# A nanobody against a methyl-accepting chemotaxis protein

Target, a methyl-accepting chemotaxis protein (possibly a single domain of it): MASISRVKERAEEQSSAMSDDQQSAIRMLANDLHRLNQSVMKAVDAGVSVELVRSARHHSEGNWGDLMIPVIVTQSR

Starting nanobody, numbered sequentially rather than by an antibody scheme: QVQLQESGGGLVQPGGSLRLSCAASGSVKGILELGWYRQTPGNQRELVATIDKDGRLNYADSLKGRFTISRENAENTVYLQMNSLKPEDTAIYYCKYLLRYSEDVNIAYWGQGTQVTVSS

Predicted starting complex, target first:
């Protein structure tokens, strides 16, 4: 009876101002950002300098979001 | 790999002119933007001029048309013509080559810098 479904149901009640699809997209974004940050740290640990730069802005139905691209930065020596 | 060689800096009197050059050697492919930046002690590197792959130019407003960026396609070289130089133009000038590294990643190469000194 008590299960992971109960936790999911409570989260949905607390987030009633947003739809299930919106909440899922936000969660996916947070997870992907975490993985990206780990990848950036691994690149730095391997000796690569990286900047994340906005490459474009996506627009849809009055909403928008920034799209990023990594730029490897090399120093002249 | 890309190696940048800057040249053309030096000491010049106010009102004088200099032409900076930045030659790239190695595997120069996928140029997205070429540019010149400058830096004075204690300050951040600031934009001077850029030219993108479509030939679009961008200049810092403070230059008042005194500087011209240009590109020599056959030689992988970018130039900065600096006219009517003022003491405030004294700085280290850096070239930057922005290239496509892969479909979703770019790479920026910076030159070592060349000193320009405008003394009265």
């Amino acid at each position: 009876m008590a299960s992971i479904s109960r936790v999911k149901e409570r989260a949905e009640e607390q987030s009633s101002a947003m739809s299930d699809d919106q909440q899922s997209a936000i969660r996916m974004l947070a997870n992907d950002l975490h993985r990206l940050n780990q990848s950036v740290m691994k690149a730095v640990d391997a000796g690569v300098s990286v900047e994340l730069v906005r490459s474009a802005r996506h627009h849809s139905e009055g909403n928008w979001g920034d799209l990023m691209i990594p730029v490897i930065v090399t120093q002249s020596r | 790999q890309v190696q940048l060689q800057e040249s053309g800096g030096g000491l010049v009197q106010p009102g004088g002119s200099l032409r900076l050059s930045c030659a790239a050697s190695g595997s120069v492919k996928g140029i997205l933007e070429l540019g010149w930046y400058r830096q004075t002690p204690g300050n951040q590197r600031e934009l001077v001029a850029t030219i993108d792959k479509d030939g679009r130019l961008n200049y810092a407003d403070s230059l008042k048309g005194r500087f011209t960026i240009s590109r020599e396609n056959a030689e992988n070289t970018v130039y900065l013509q600096m006219n009517s130089l003022k003491p405030e133009d004294t700085a280290i000038y850096y070239c930057k080559y922005l290239l496509r590294y892969s479909e979703d990643v770019n790479i920026a190469y910076w030159g070592q810098g060349t000193q320009v000194t405008v003394s009265s």

All structures and binding changes here are computed predictions of how each variant meets the target, and none is a measurement.

## CDR3 along the target's C-terminal strand

Computationally, the nanobody carrying Y109R binds less well than the starting design, which is the first baseline. Binder Y109, at the end of CDR3, rests against target T74, whereas with arginine the complex cannot be placed reliably. A long, charged side chain may be a poor partner for a small, neutral threonine, though no new contacts are available to confirm this. Y109 stays.

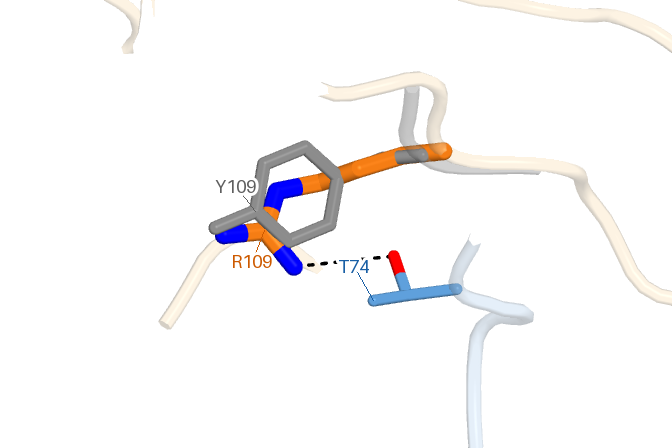
Y109R beside target T74, with the old side chain in gray, the new one in orange and the target's residues in blue. Only one of the repeated predictions is pictured each time, with dashes for its possible hydrogen bonds; the text follows the consensus of the predictions, so the two can differ.

A108I yields a mutant predicted to grip the target far less firmly than the baseline. Binder A108 forms backbone hydrogen bonds with target I72 and T74, as a strand does when it joins a β-sheet. With isoleucine, no dependable binding arrangement emerges. The bulkier side chain plausibly keeps the backbones too far apart to pair, and alanine is retained.

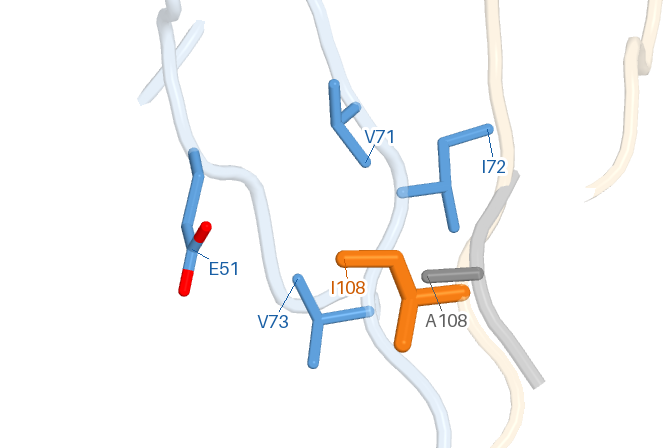
A108I with target E51, V71, I72 and V73.

The N106M substitution is about neutral for predicted binding. Binder N106 pairs its backbone with target P70 and I72 and lays its side chain against V71. Methionine preserves all of this and also reaches target I69. The added nonpolar contact brings no clear benefit, perhaps because holding such a flexible side chain in place has a cost. The baseline is unchanged.

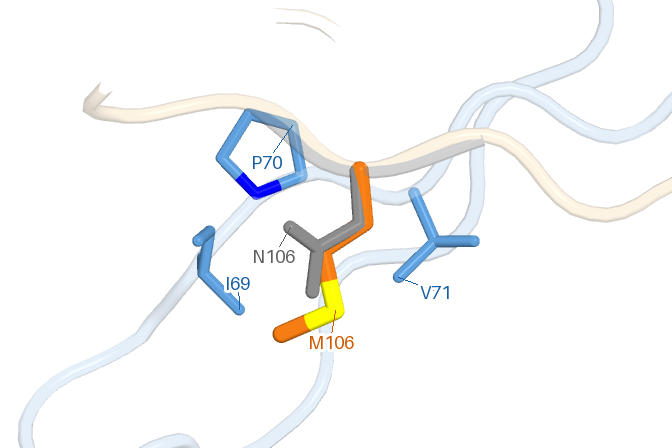
N106M with target I69, P70 and V71.

For the Y109Q mutant, modelled binding is stronger than the baseline's. Glutamine keeps the tyrosine's contact with target T74 and adds hydrogen bonds to T74 and S76. Its neutral amide can both donate and accept, which suits these hydroxyl-bearing residues and may explain why it fares differently from arginine.

The binder's framework joins in too: Q3 touches and hydrogen-bonds to target S76, and the W110 backbone also bonds to S76. These gains appear to outweigh the loss of binder Y101's contact with I72 and of one hydrogen bond from the A108 backbone to T74. Y109Q becomes the baseline.

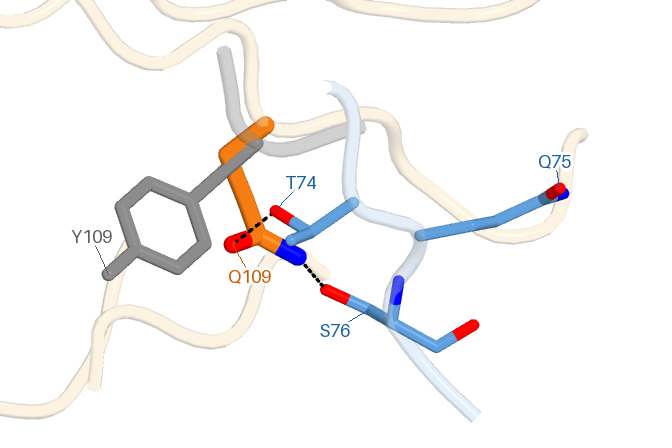
Y109Q with target T74, Q75 and S76.

The nanobody carrying A108D is computed to bind much more poorly than this new baseline. Alanine's backbone pairing with target I72 and T74 gives way to a complex with no trustworthy orientation. Aspartate is larger than alanine, is costly to shield from water and is a poor strand former, and any of these could disturb the pairing. The substitution is dropped.

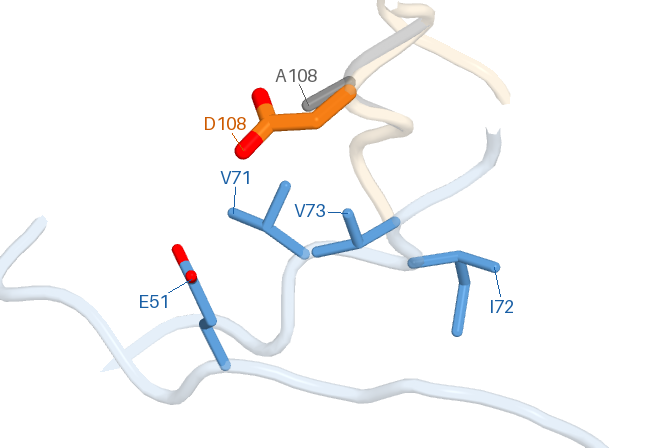
A108D laid onto the baseline's pose, with target E51, V71, I72 and V73.

## CDR3 opposite target I69 to I72

D104M gives a mutant expected to hold the target about as firmly as the baseline does. Binder D104 only grazes target I69 and P70, and methionine does the same. The position seems too peripheral for the exchange of a charge for a nonpolar chain to matter, so D104 remains.

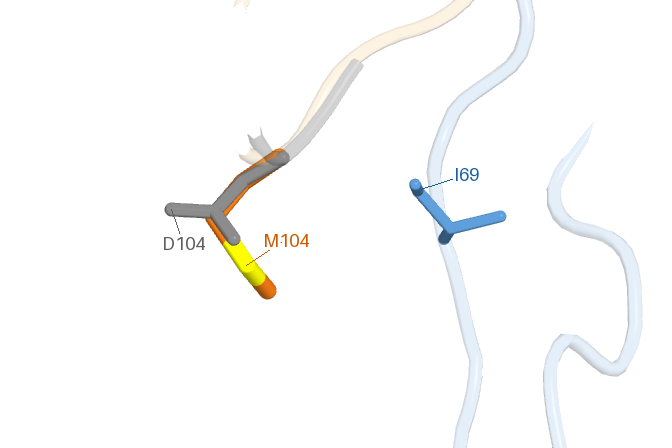
D104M near target I69.

The V105N substitution severely hurts predicted binding. Binder V105 nestles against target P70 and I72, both nonpolar, and with asparagine the model finds no convincing way to dock the nanobody. Asparagine is close to valine in size, so the likelier problems are its polar amide, which has no side-chain partner on this patch, and its weaker preference for strands. Valine is kept.

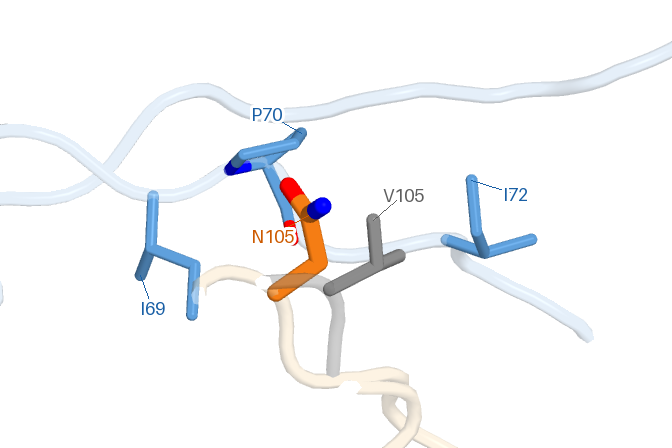
V105N laid onto the baseline's pose, with target I69, P70 and I72.

With N106I, computed binding is far weaker than the baseline's. Asparagine supports backbone pairing with target P70 and I72, while the isoleucine mutant has no reliably predicted complex. Hydrophobicity alone is an unlikely cause, since methionine is tolerated here. Isoleucine branches at the β-carbon, right beside the backbone, and that bulk may crowd the paired strands. It is not adopted.

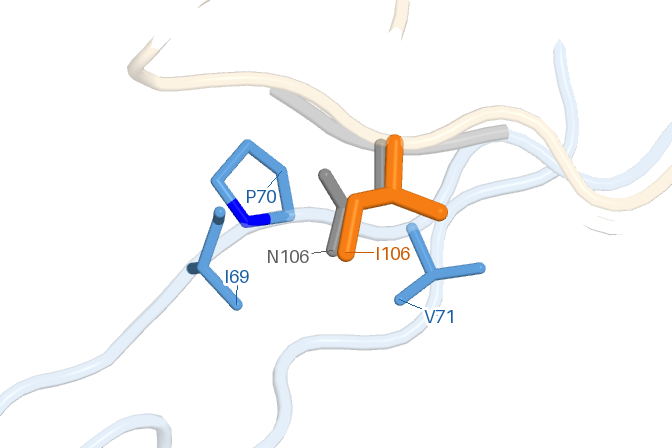
N106I with target I69, P70 and V71.

In the model, the nanobody carrying A108G compares very unfavorably with the baseline. Once again the pairing with target I72 and T74 gives way to an uncertain placement. Glycine cannot be too large, but it makes the backbone more flexible and removes the methyl group. Together with the isoleucine and aspartate mutants, this suggests that position 108 needs a small side chain that still steadies the strand. A108 stays.

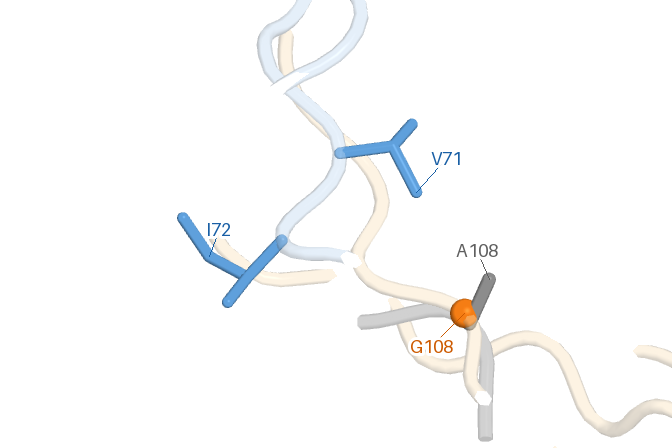
A108G laid onto the baseline's pose, with target V71 and I72.

N106L produces a mutant predicted to grip the target more firmly than the baseline. Leucine keeps asparagine's backbone hydrogen bonds to target P70 and I72 and adds side-chain contact with I69 and V71, although binder Q3 loses its hydrogen bond to S76.

Methionine touches the same target residues without a gain, albeit in the earlier Y109 background, so the contacts alone do not explain the difference. Leucine may cover the nonpolar patch with less flexibility than methionine while branching farther from the backbone than isoleucine. The baseline is now N106L/Y109Q.

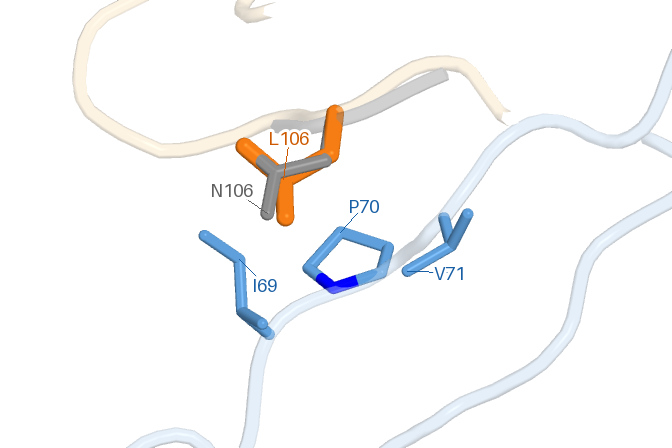
N106L with target I69, P70 and V71.

The D104M substitution, repeated on this baseline, leaves predicted binding essentially unchanged. Aspartate and methionine both still merely brush target I69 and P70. Having leucine nearby at 106 evidently does not draw position 104 into the interface, and aspartate is again retained.

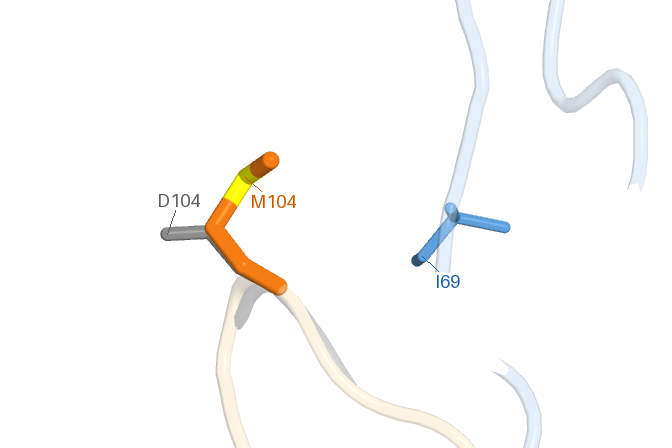
D104M near target I69, in the N106L/Y109Q background.

## The side chain facing target I72 and T74

For the I107H mutant, computed binding is stronger than the baseline's. In that baseline, binder I107 makes only glancing contact with target V71, I72 and T74. Histidine lies against I72 and hydrogen-bonds to T74, so its flat ring and polar nitrogens appear to suit a spot where a nonpolar residue adjoins a hydroxyl.

Other contacts return as well: binder Q3 bonds to target S76, Y101 meets I72, and V105 meets P70. Some of the gain may therefore come from better seating of the whole nanobody. N106L/I107H/Y109Q becomes the baseline.

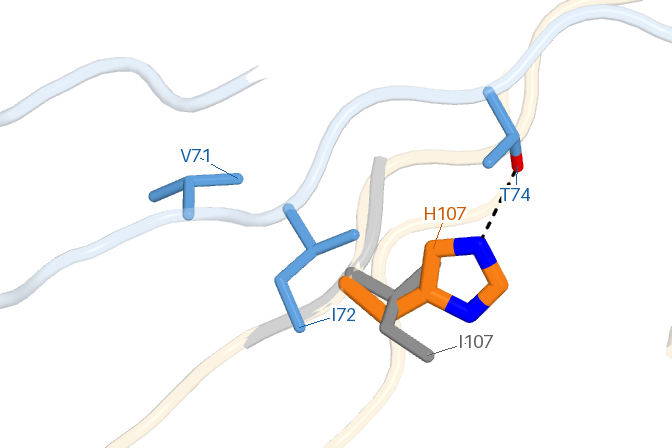
I107H with target V71, I72 and T74.

Computationally, the nanobody carrying H107F binds less well than the baseline. Phenylalanine still lies against target I72, but its ring cannot form histidine's hydrogen bond to T74. The contacts of binder Y101 with I72 and of V105 with P70 also disappear. An aromatic ring alone does not seem sufficient, and histidine stays.

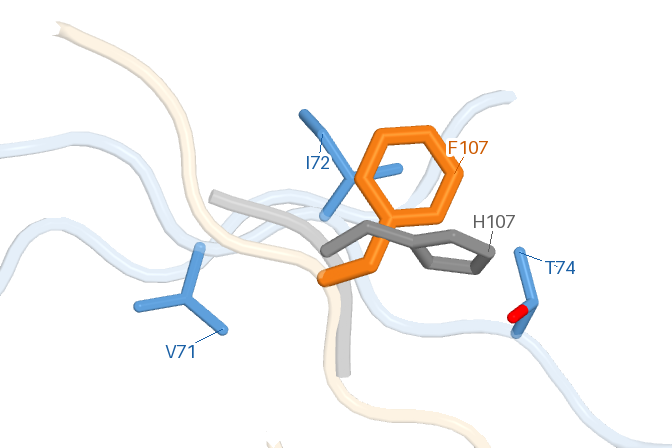
H107F with target V71, I72 and T74.

H107L yields a mutant expected to hold the target less tightly than the baseline. Leucine touches both target I72 and T74, but the hydrogen bond to T74 is gone. Because no contacts are lost elsewhere, this is the cleaner indication that the polar interaction itself matters. H107 is kept.

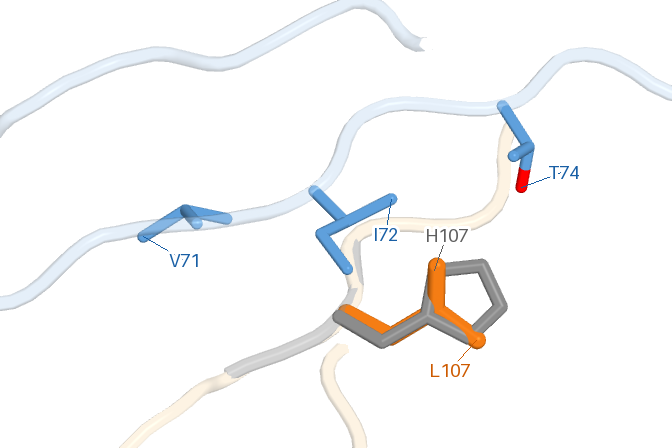
H107L with target V71, I72 and T74.

## The CDR3 backbone near target V71

The L98P substitution sharply weakens predicted binding. Binder L98, near the start of CDR3, has only marginal contact with target V71, yet the proline mutant cannot be positioned with any certainty. Losing so slight a contact hardly accounts for that. More probably proline, with its constrained ring and missing backbone NH, distorts the base of the loop that presents the binding strand. L98 remains.

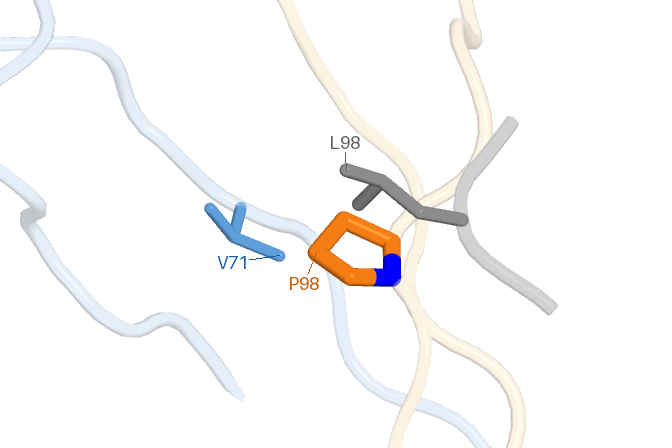
L98P near target V71.

With L106P, modelled binding falls below that of the baseline. Proline keeps leucine's contacts with target I69 and V71 and the backbone hydrogen bond to I72, but loses the one to P70. This fits the chemistry, as proline has no NH to donate to the P70 carbonyl. The complex is still recognizable, but nonpolar contact does not appear to compensate for incomplete strand pairing. Leucine is retained.

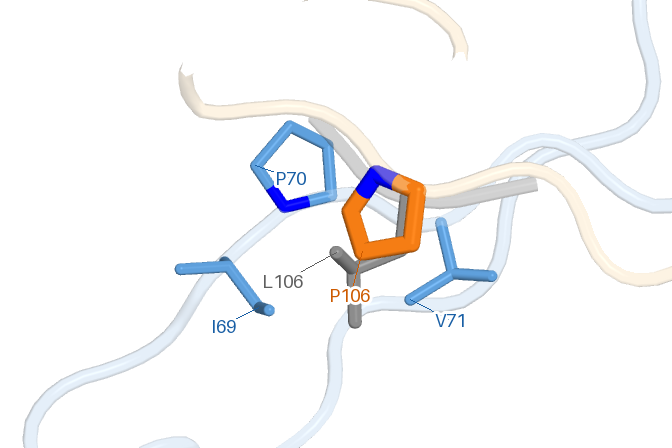
L106P with target I69, P70 and V71.

## What the target wants from a binder

The best design is N106L/I107H/Y109Q. It is predicted to bind far better than the starting nanobody, with a confidently modelled interface.

Final sequence: QVQLQESGGGLVQPGGSLRLSCAASGSVKGILELGWYRQTPGNQRELVATIDKDGRLNYADSLKGRFTISRENAENTVYLQMNSLKPEDTAIYYCKYLLRYSEDVLHAQWGQGTQVTVSS

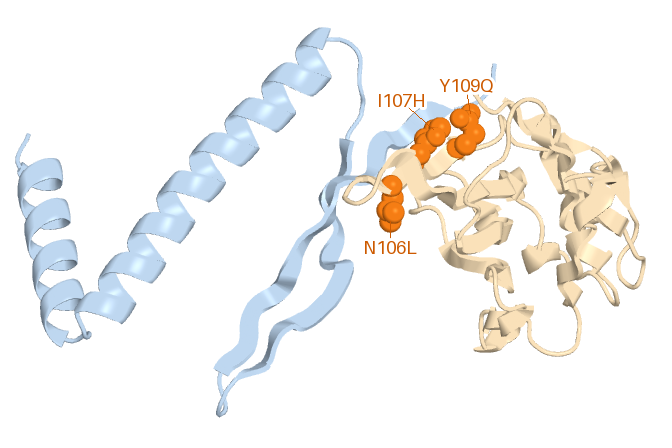
The whole final complex, with the target in pale blue, the binder in pale orange and the side chains that differ from the start as orange spheres.

The predictions favor a binder that lays a strand alongside target I69 to Q75 and continues to the loop residues S76 and R77. Backbone pairing is the foundation: binder L106 pairs with target P70 and I72, A108 with I72 and T74, and framework W110 with T74 and S76. Binder Q3, L4, G111 and Q112 add contacts around target Q75 to R77, though these framework positions are untested by substitution.

The preferred side chains follow the target's shift from nonpolar to polar. At the I69 to I72 end, the models favor valine at binder 105 and leucine at 106, with Y101 also resting against I72. Position 107 does best with histidine, which can both cover I72 and hydrogen-bond to T74. Position 108 favors alanine over every alternative tried, and 109 favors the neutral amide of glutamine, which bonds to T74 and S76. Position 104 appears indifferent between aspartate and methionine.

The predictions argue against polar asparagine at 105, β-branched isoleucine at 106, purely nonpolar side chains at 107, added bulk, charge or flexibility at 108, and arginine at 109. They also disfavor proline at both 98 and 106, where it probably compromises the backbone on which this interface depends.